Substitutions in a nanobody against an acyl carrier protein

The target is an acyl carrier protein from Nitrospirota: MAPDLTIAERIRTELAKRLKRDVSAIQPHHSLRNDLGLDSADAIELVFYLEEAFDFEVPDLDFRKFTTVSEVIAYVEGRLKTA

The starting nanobody, numbered sequentially along the chain: EVQLVESGGGLVQPGGSLRLSCAASGRTSGLYAMAWFRQAPGQEREFVAGIHLSYDATLYADSVRGRFTNSRDNSKNTLYLQMNSLRAEDTAVYYCAARQGSGTVSVHRPYLYDYWGQGTLVTVSS

Predicted starting complex, target first:
Amino acid sequence: MAPDLTIAERIRTELAKRLKRDVSAIQPHHSLRNDLGLDSADAIELVFYLEEAFDFEVPDLDFRKFTTVSEVIAYVEGRLKTA
Amino acid sequence: EVQLVESGGGLVQPGGSLRLSCAASGRTSGLYAMAWFRQAPGQEREFVAGIHLSYDATLYADSVRGRFTNSRDNSKNTLYLQMNSLRAEDTAVYYCAARQGSGTVSVHRPYLYDYWGQGTLVTVSS
């Protein structure tokens, strides 16, 4: 099979789609709220996508740690390594 | 304890519309999420649409996005599902569900929900 997109690429692509921006405009250091303008409802919608795409459940306490693009990516990577 | 009563199901032709209602009563303060699920014969219940009440986020399964609208009337403790452009594959018993707070922000898994209505049948057929 052809290589799948990396976790980072999939997450940045989804954010780009949601924000109607080019993927290049979504950088790992970007803050979800301060750089990308996502509010709490937007963040819950992102969590819904992650839960469906990667098949896990996000605890409330973990959701509170979703601050930057890189933190979201690292979170998903960590969850999949323990599966 | 929370009681949920669905209404609005019926027979409709493809391309038609229906509006489902879910009236919530009892100890509704502290509800964390409300959602619609559906179940076709021989299938497991599947998530249709939900509202995360703490974050005011509305979520939809991909199969209904753009066709169904989930909304809530806070003054009546009523959840609505407006279903447009109905298709034969939308035929199912539709259930309203509600949950109080838990340790997760997830809204789309049936096991998360404490309270369920009796269901209302939607049949999409010519």

All structures and outcomes described here are computational predictions of the interface, and none has been measured.

The first trial pairs S102L with S106G, both in CDR3, and is predicted to bind less well than the parent, the best design so far, which here is the starting nanobody. The binder's Ser106 donates a hydrogen bond to the target's Glu51, and glycine, having no hydroxyl, only grazes that residue. Leucine at 102 stays as marginal to the target's Asp60 as serine was. The binder's Tyr32 also loses its hydrogen bond to Asp60. The missing hydroxyl is a plausible cause, though the pair cannot be separated.

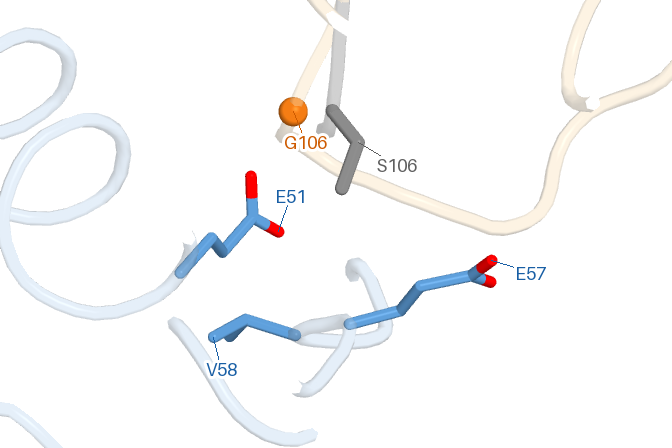
S106G near the target's Glu51, Glu57 and Val58, with the old side chain in gray, the new one in orange and target residues in blue. These views use one predicted model apiece and draw its polar contacts as dashes; the text follows the consensus of the predictions, so the two can differ.

Our model suggests that L59W with V105Y greatly hinders recognition of the target. In the parent, Val105 of CDR3 nestles among the target's Ile44, Val47, Val58, Asp60 and Phe63, and pairs its backbone with Val58. Tyrosine keeps only Asp60 and Phe63, probably because the ring is too large for this mostly hydrophobic pocket. In CDR2, tryptophan at 59 trades leucine's contact with the target's Glu45 for Tyr49 and a hydrogen bond to Glu52, which evidently does not compensate.

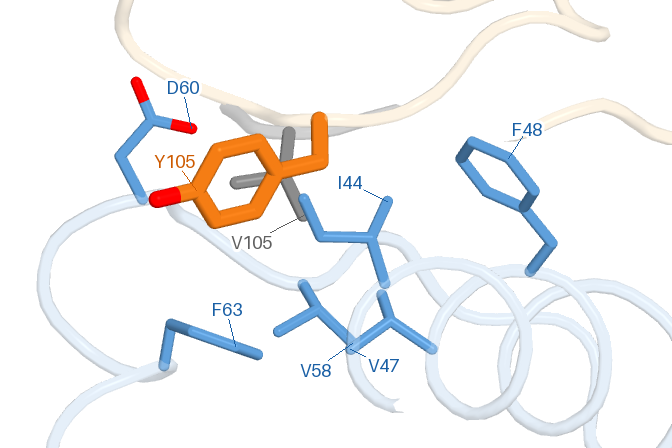
V105Y among the target's Ile44, Val47, Phe48, Val58, Asp60 and Phe63.

The variant carrying L59E and S102V shows a large predicted loss of affinity. It cannot be placed reliably on the target, so there are no new contacts to read. The binder's Leu59 normally lies against the target's Glu45 and Phe48, and a carboxylate there would face a like charge and an aromatic ring. That seems more damaging than valine at the peripheral position 102, but this is an inference.

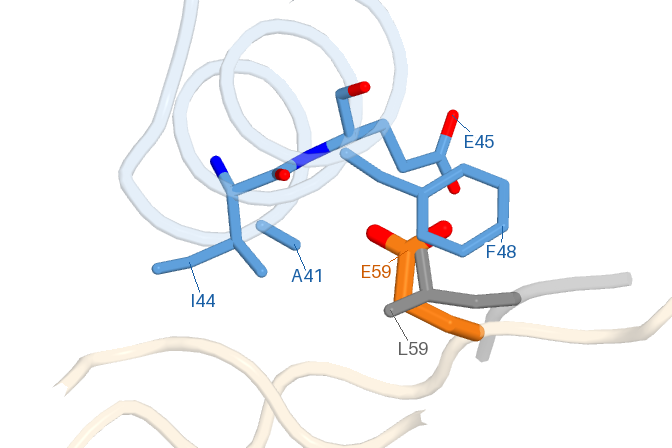
L59E beside the target's Ala41, Ile44, Glu45 and Phe48.

Judged against the parent, Y32L with Y111F confers diminished binding in the prediction. Tyr32 in CDR1 hydrogen bonds to the target's Asp60, and Tyr111 in CDR3 to the target's Glu57. Leucine at 32 makes no lasting contact, and phenylalanine at 111 only brushes Glu57. Both hydroxyls go at once, so we cannot tell whether both matter.

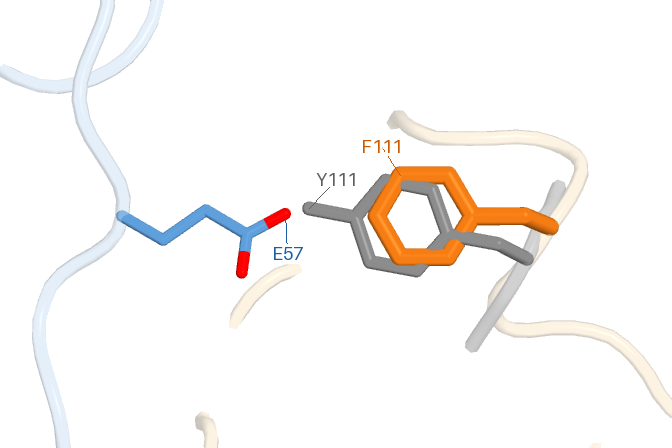
Y111F next to the target's Glu57.

The model suggests that L59I with V105L hinders recognition. These are conservative substitutions, and most contacts survive. Isoleucine at 59 keeps the target's Glu45 and Phe48 and adds Ile44, while leucine at 105 touches the same pocket residues as valine. However, the backbone hydrogen bond from 105 to the target's Asp60 disappears, and the binder's His52 comes away from Ile44. The longer leucine may seat the loop differently, but the contacts explain this result only weakly.

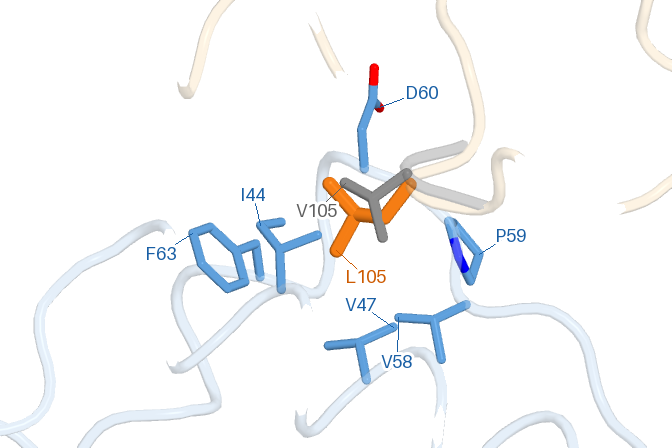
V105L among the target's Ile44, Val47, Val58, Pro59, Asp60 and Phe63.

For G103H with T104S, the prediction is a gain in affinity. Histidine at 103 keeps the backbone hydrogen bond that glycine made with the target's Asp60. Threonine at 104 lay against the target's Glu57 and bonded to the backbone of Val58, whereas serine hydrogen bonds to Glu57 itself. Elsewhere, the binder's Tyr55 gains a hydrogen bond to Asp60, while Val105 loses its backbone bond to it. Better placement of hydroxyls against these carboxylates may account for the gain, though neither substitution can take the credit alone. Both are carried forward, and this design becomes the parent.

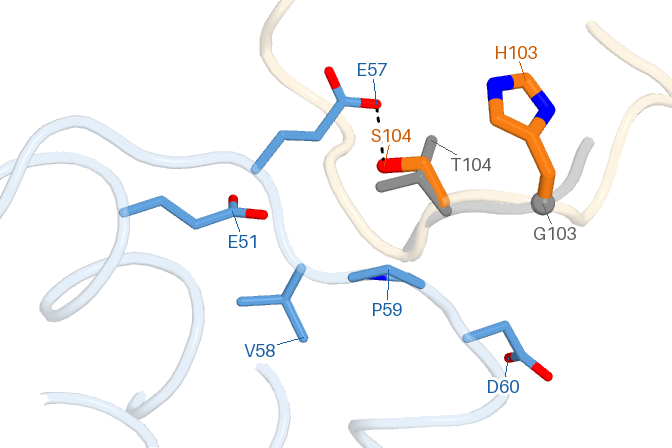
G103H and T104S along the target's Glu51, Glu57, Val58, Pro59 and Asp60.

Against this new parent, Y55N with S104F is predicted to confer greatly diminished binding. The model finds no convincing way to dock it. Tyr55 in CDR2 lays its ring against the target's Ser40, Ile44 and Phe63 while its hydroxyl reaches Asp60, and asparagine is probably too short to do both jobs. Phenylalanine at 104, meanwhile, cannot make serine's hydrogen bond to the target's Glu57.

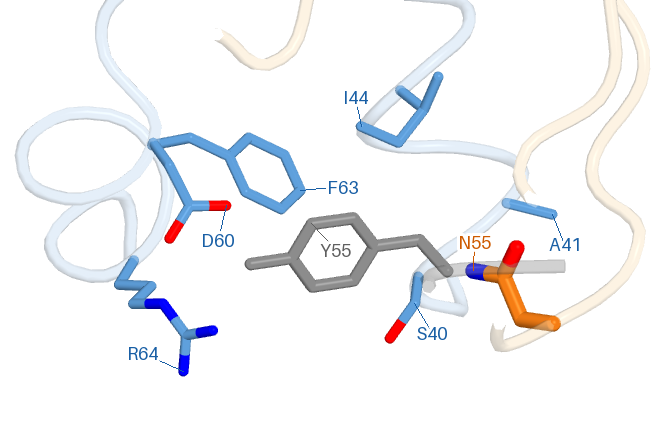
Y55N laid onto the parent's pose, with the target's Ser40, Ile44, Asp60, Phe63 and Arg64.

Our model suggests that H52N with V105A impairs recognition. Asparagine at 52 in CDR2 still touches the target's Ile44, as histidine did. Alanine at 105 keeps the backbone pairing with the target's Val58 but gives up valine's side-chain contacts, including those with Ile44, Val47 and Phe63. An underfilled hydrophobic pocket is the likelier explanation, since the backbone bond is intact.

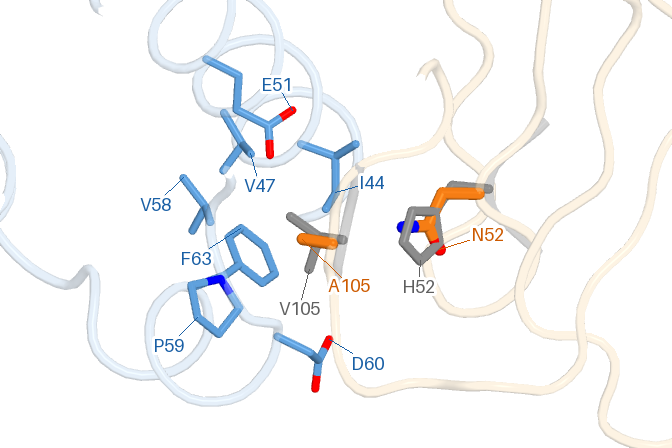
V105A and H52N with the target's Ile44, Val47, Val58, Asp60 and Phe63.

Combining L59T and S106G gives a large predicted loss of affinity. Threonine at 59 touches the target's Ile44 and Glu45 but no longer reaches Phe48, and glycine at 106 again forfeits the hydrogen bond to Glu51. The binder's Arg109 also shifts from the target's Phe56 and Glu57 to the backbone of Glu51. Both variants containing S106G have now fared worse, which points toward the serine hydroxyl without isolating it.

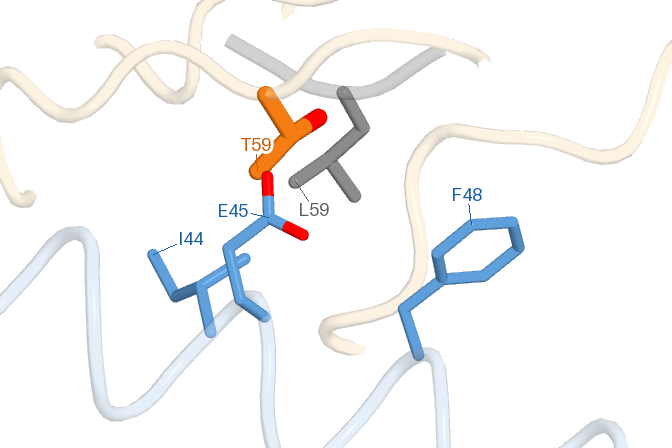
L59T facing the target's Ile44, Glu45 and Phe48.

Compared with the parent, H52F with H108M is expected to bind much more weakly. His108 in CDR3 rests against the target's Phe48 and Glu51 and hydrogen bonds to Glu52. Methionine keeps only Phe48, as one might expect of a nonpolar side chain at a site that is both aromatic and acidic. Phenylalanine at 52 still meets the target's Ile44, but the binder's Tyr55 leaves Ser40 and Ile44, and its framework Phe47 leaves the target's Phe48. Either substitution could be behind these shifts.

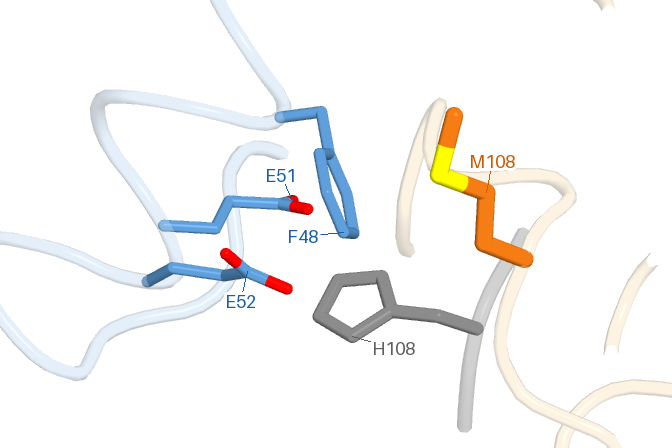
H108M beside the target's Phe48, Glu51 and Glu52.

The model suggests that Y32F with Y55D severely hinders recognition. No trustworthy complex emerges. In the parent, both tyrosines donate hydrogen bonds to the target's Asp60. Phenylalanine at 32 cannot do so, and aspartate at 55 removes the ring that covers the target's Ile44 and Phe63 while bringing negative charge toward an acidic surface. The loss of donors and the repulsion may both contribute.

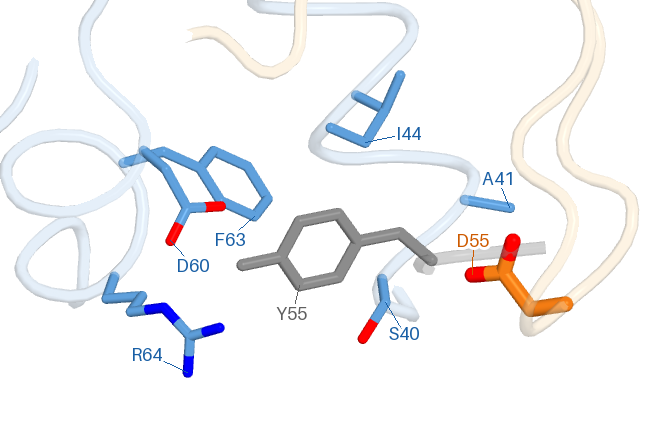
Y55D laid onto the parent's pose, near the target's Ser40, Ile44, Asp60, Phe63 and Arg64.

With T58S and V105F, predicted affinity falls sharply. The binder's Thr58 in CDR2 only skims the target's Glu45, so little contact is lost when serine drops away from it. Phenylalanine at 105 retains the target's Ile44, Val47 and Phe63 and the backbone bond to Val58, but no longer nestles against Val58 and Asp60. The binder's Tyr55 and Phe47 also lose hydrophobic contacts. As with tyrosine, a ring at 105 seems too bulky to let the surrounding residues settle.

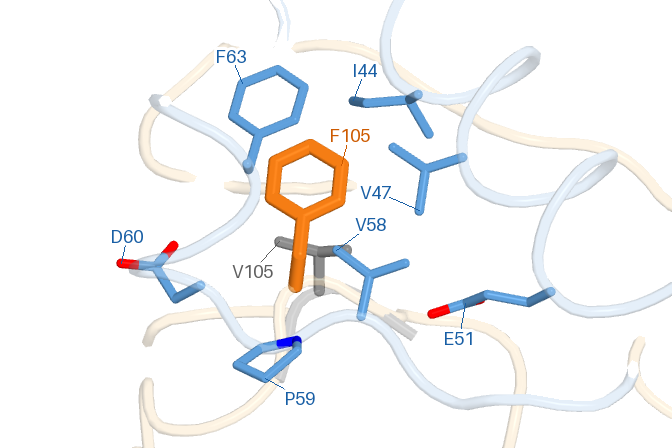
V105F among the target's Ile44, Val47, Val58, Asp60 and Phe63.

Judged against the parent, A57F with R109I confers much poorer predicted binding. Its position on the target is too uncertain to interpret. Ala57 in CDR2 sits close against the target's Ala41 and Ile44, where a phenyl ring may not fit. Arg109 in CDR3 bonds to the backbone of the target's Phe56 and lies along Glu57, and isoleucine offers neither a side-chain donor nor a positive charge. Either change could be enough.

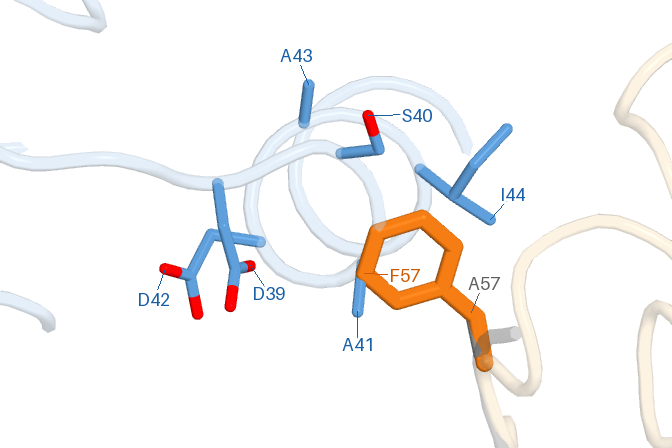
A57F laid onto the parent's pose, beside the target's Asp39, Ser40, Ala41 and Ile44.

Our model suggests that S102M with Y111I enhances recognition. Serine at 102 hardly reached the target's Asp60, whereas methionine lies against it and forms a backbone-to-backbone hydrogen bond. Isoleucine at 111 gives up tyrosine's contact and hydrogen bond with the target's Glu57, so that bond is dispensable in this setting. The binder's Tyr32 now rests against Asp60, and its Ser104 bonds to the target's Glu51, although some contacts around CDR2 and the framework are lost. A closer fit around Asp60 may explain the gain. Hydrophobicity at 102 is unlikely to be the whole reason, since leucine made no such contact earlier. Both substitutions are carried forward into the new parent.

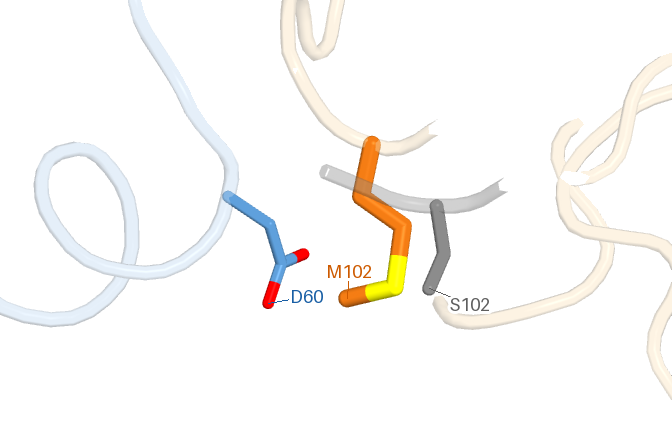
S102M next to the target's Asp60.

The variant with Y55I and S106A suffers a large predicted loss of affinity. The model cannot settle on a binding mode. In this parent, Tyr55 covers the target's Ile44 and Phe63 and hydrogen bonds to Asp60 and Arg64, while Ser106 touches the target's Phe48 and bonds to Glu51. Isoleucine and alanine are nonpolar and can make none of those side-chain hydrogen bonds.

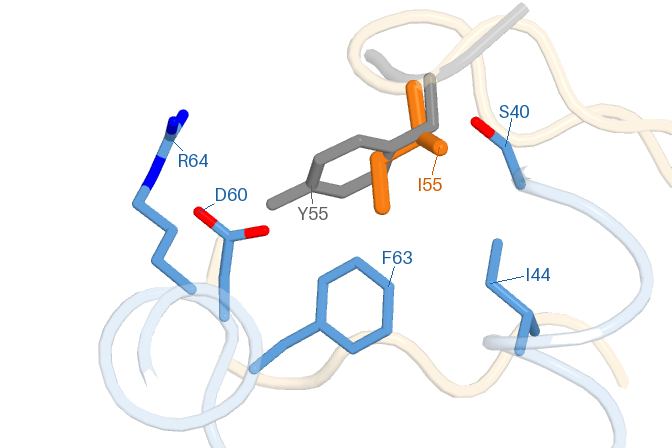
Y55I near the target's Ser40, Ile44, Asp60, Phe63 and Arg64.

Relative to the parent, Y55W with S106K is predicted to confer greatly diminished binding. Again there is no dependable complex to inspect. Tryptophan is aromatic, but it is larger than tyrosine and lacks the hydroxyl that reaches the target's Asp60 and Arg64. Lysine at 106 could in principle pair with the target's Glu51, but may be too long for the space serine occupies.

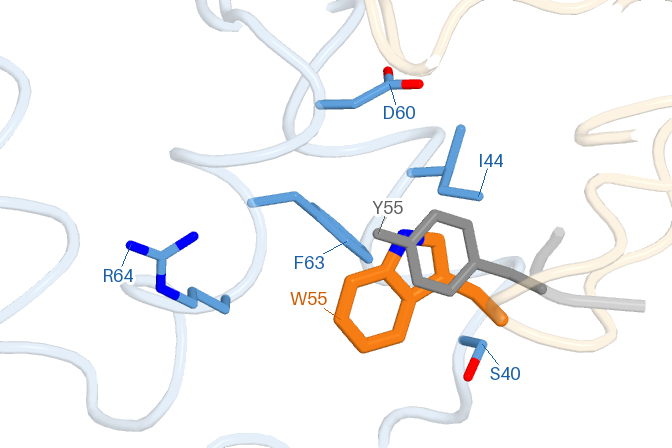
Y55W near the target's Ser40, Ile44, Asp60, Phe63 and Arg64.

The best design overall carries S102M, G103H, T104S and Y111I, all in CDR3. It is predicted to bind far better than the starting nanobody, with a moderately confident interface.

Its sequence is: EVQLVESGGGLVQPGGSLRLSCAASGRTSGLYAMAWFRQAPGQEREFVAGIHLSYDATLYADSVRGRFTNSRDNSKNTLYLQMNSLRAEDTAVYYCAARQGMHSVSVHRPILYDYWGQGTLVTVSS

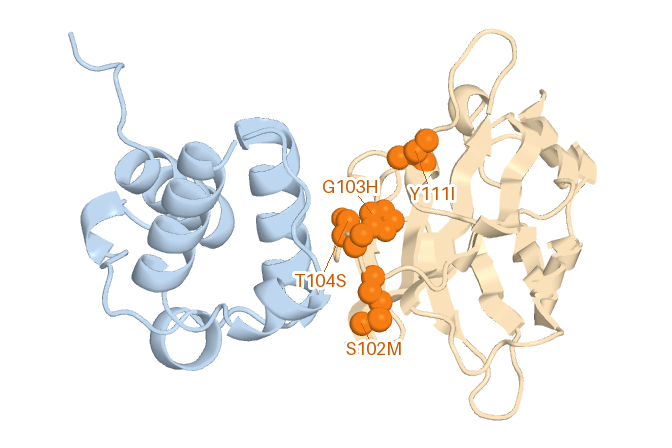
The final complex, with the target in pale blue, the binder in pale orange and the side chains that differ from the start as orange spheres.

The predictions favor a binder that fits a compact hydrophobic patch on the target and offers hydrogen bond donors to the acidic residues around it. Because substitutions came in pairs, the preference at each position is an inference. At binder position 105, valine suits the target's Val47 and Phe63 while pairing its backbone with Val58, and every smaller or larger replacement tried belonged to a poorer design. At 55, tyrosine supplies both a ring for the target's Ile44 and Phe63 and a hydroxyl for Asp60 and Arg64. Along the helix bearing the target's Ala41, Ile44 and Glu45, the predictions favor keeping histidine at 52, a small residue at 57 and leucine at 59.

On the acidic side, they favor the binder's Tyr32 and Met102 against the target's Asp60, small hydroxyl side chains at 104 and 106 for Glu51, histidine at 108 between Glu45 and Phe48, and arginine at 109 to form salt bridges with Glu51 and Glu57. Position 103 accepts histidine, and 111 need not touch the target. The changes to avoid are added negative charge, bulky rings at 57, 59 or 105, and loss of the hydroxyls at 55 and 106.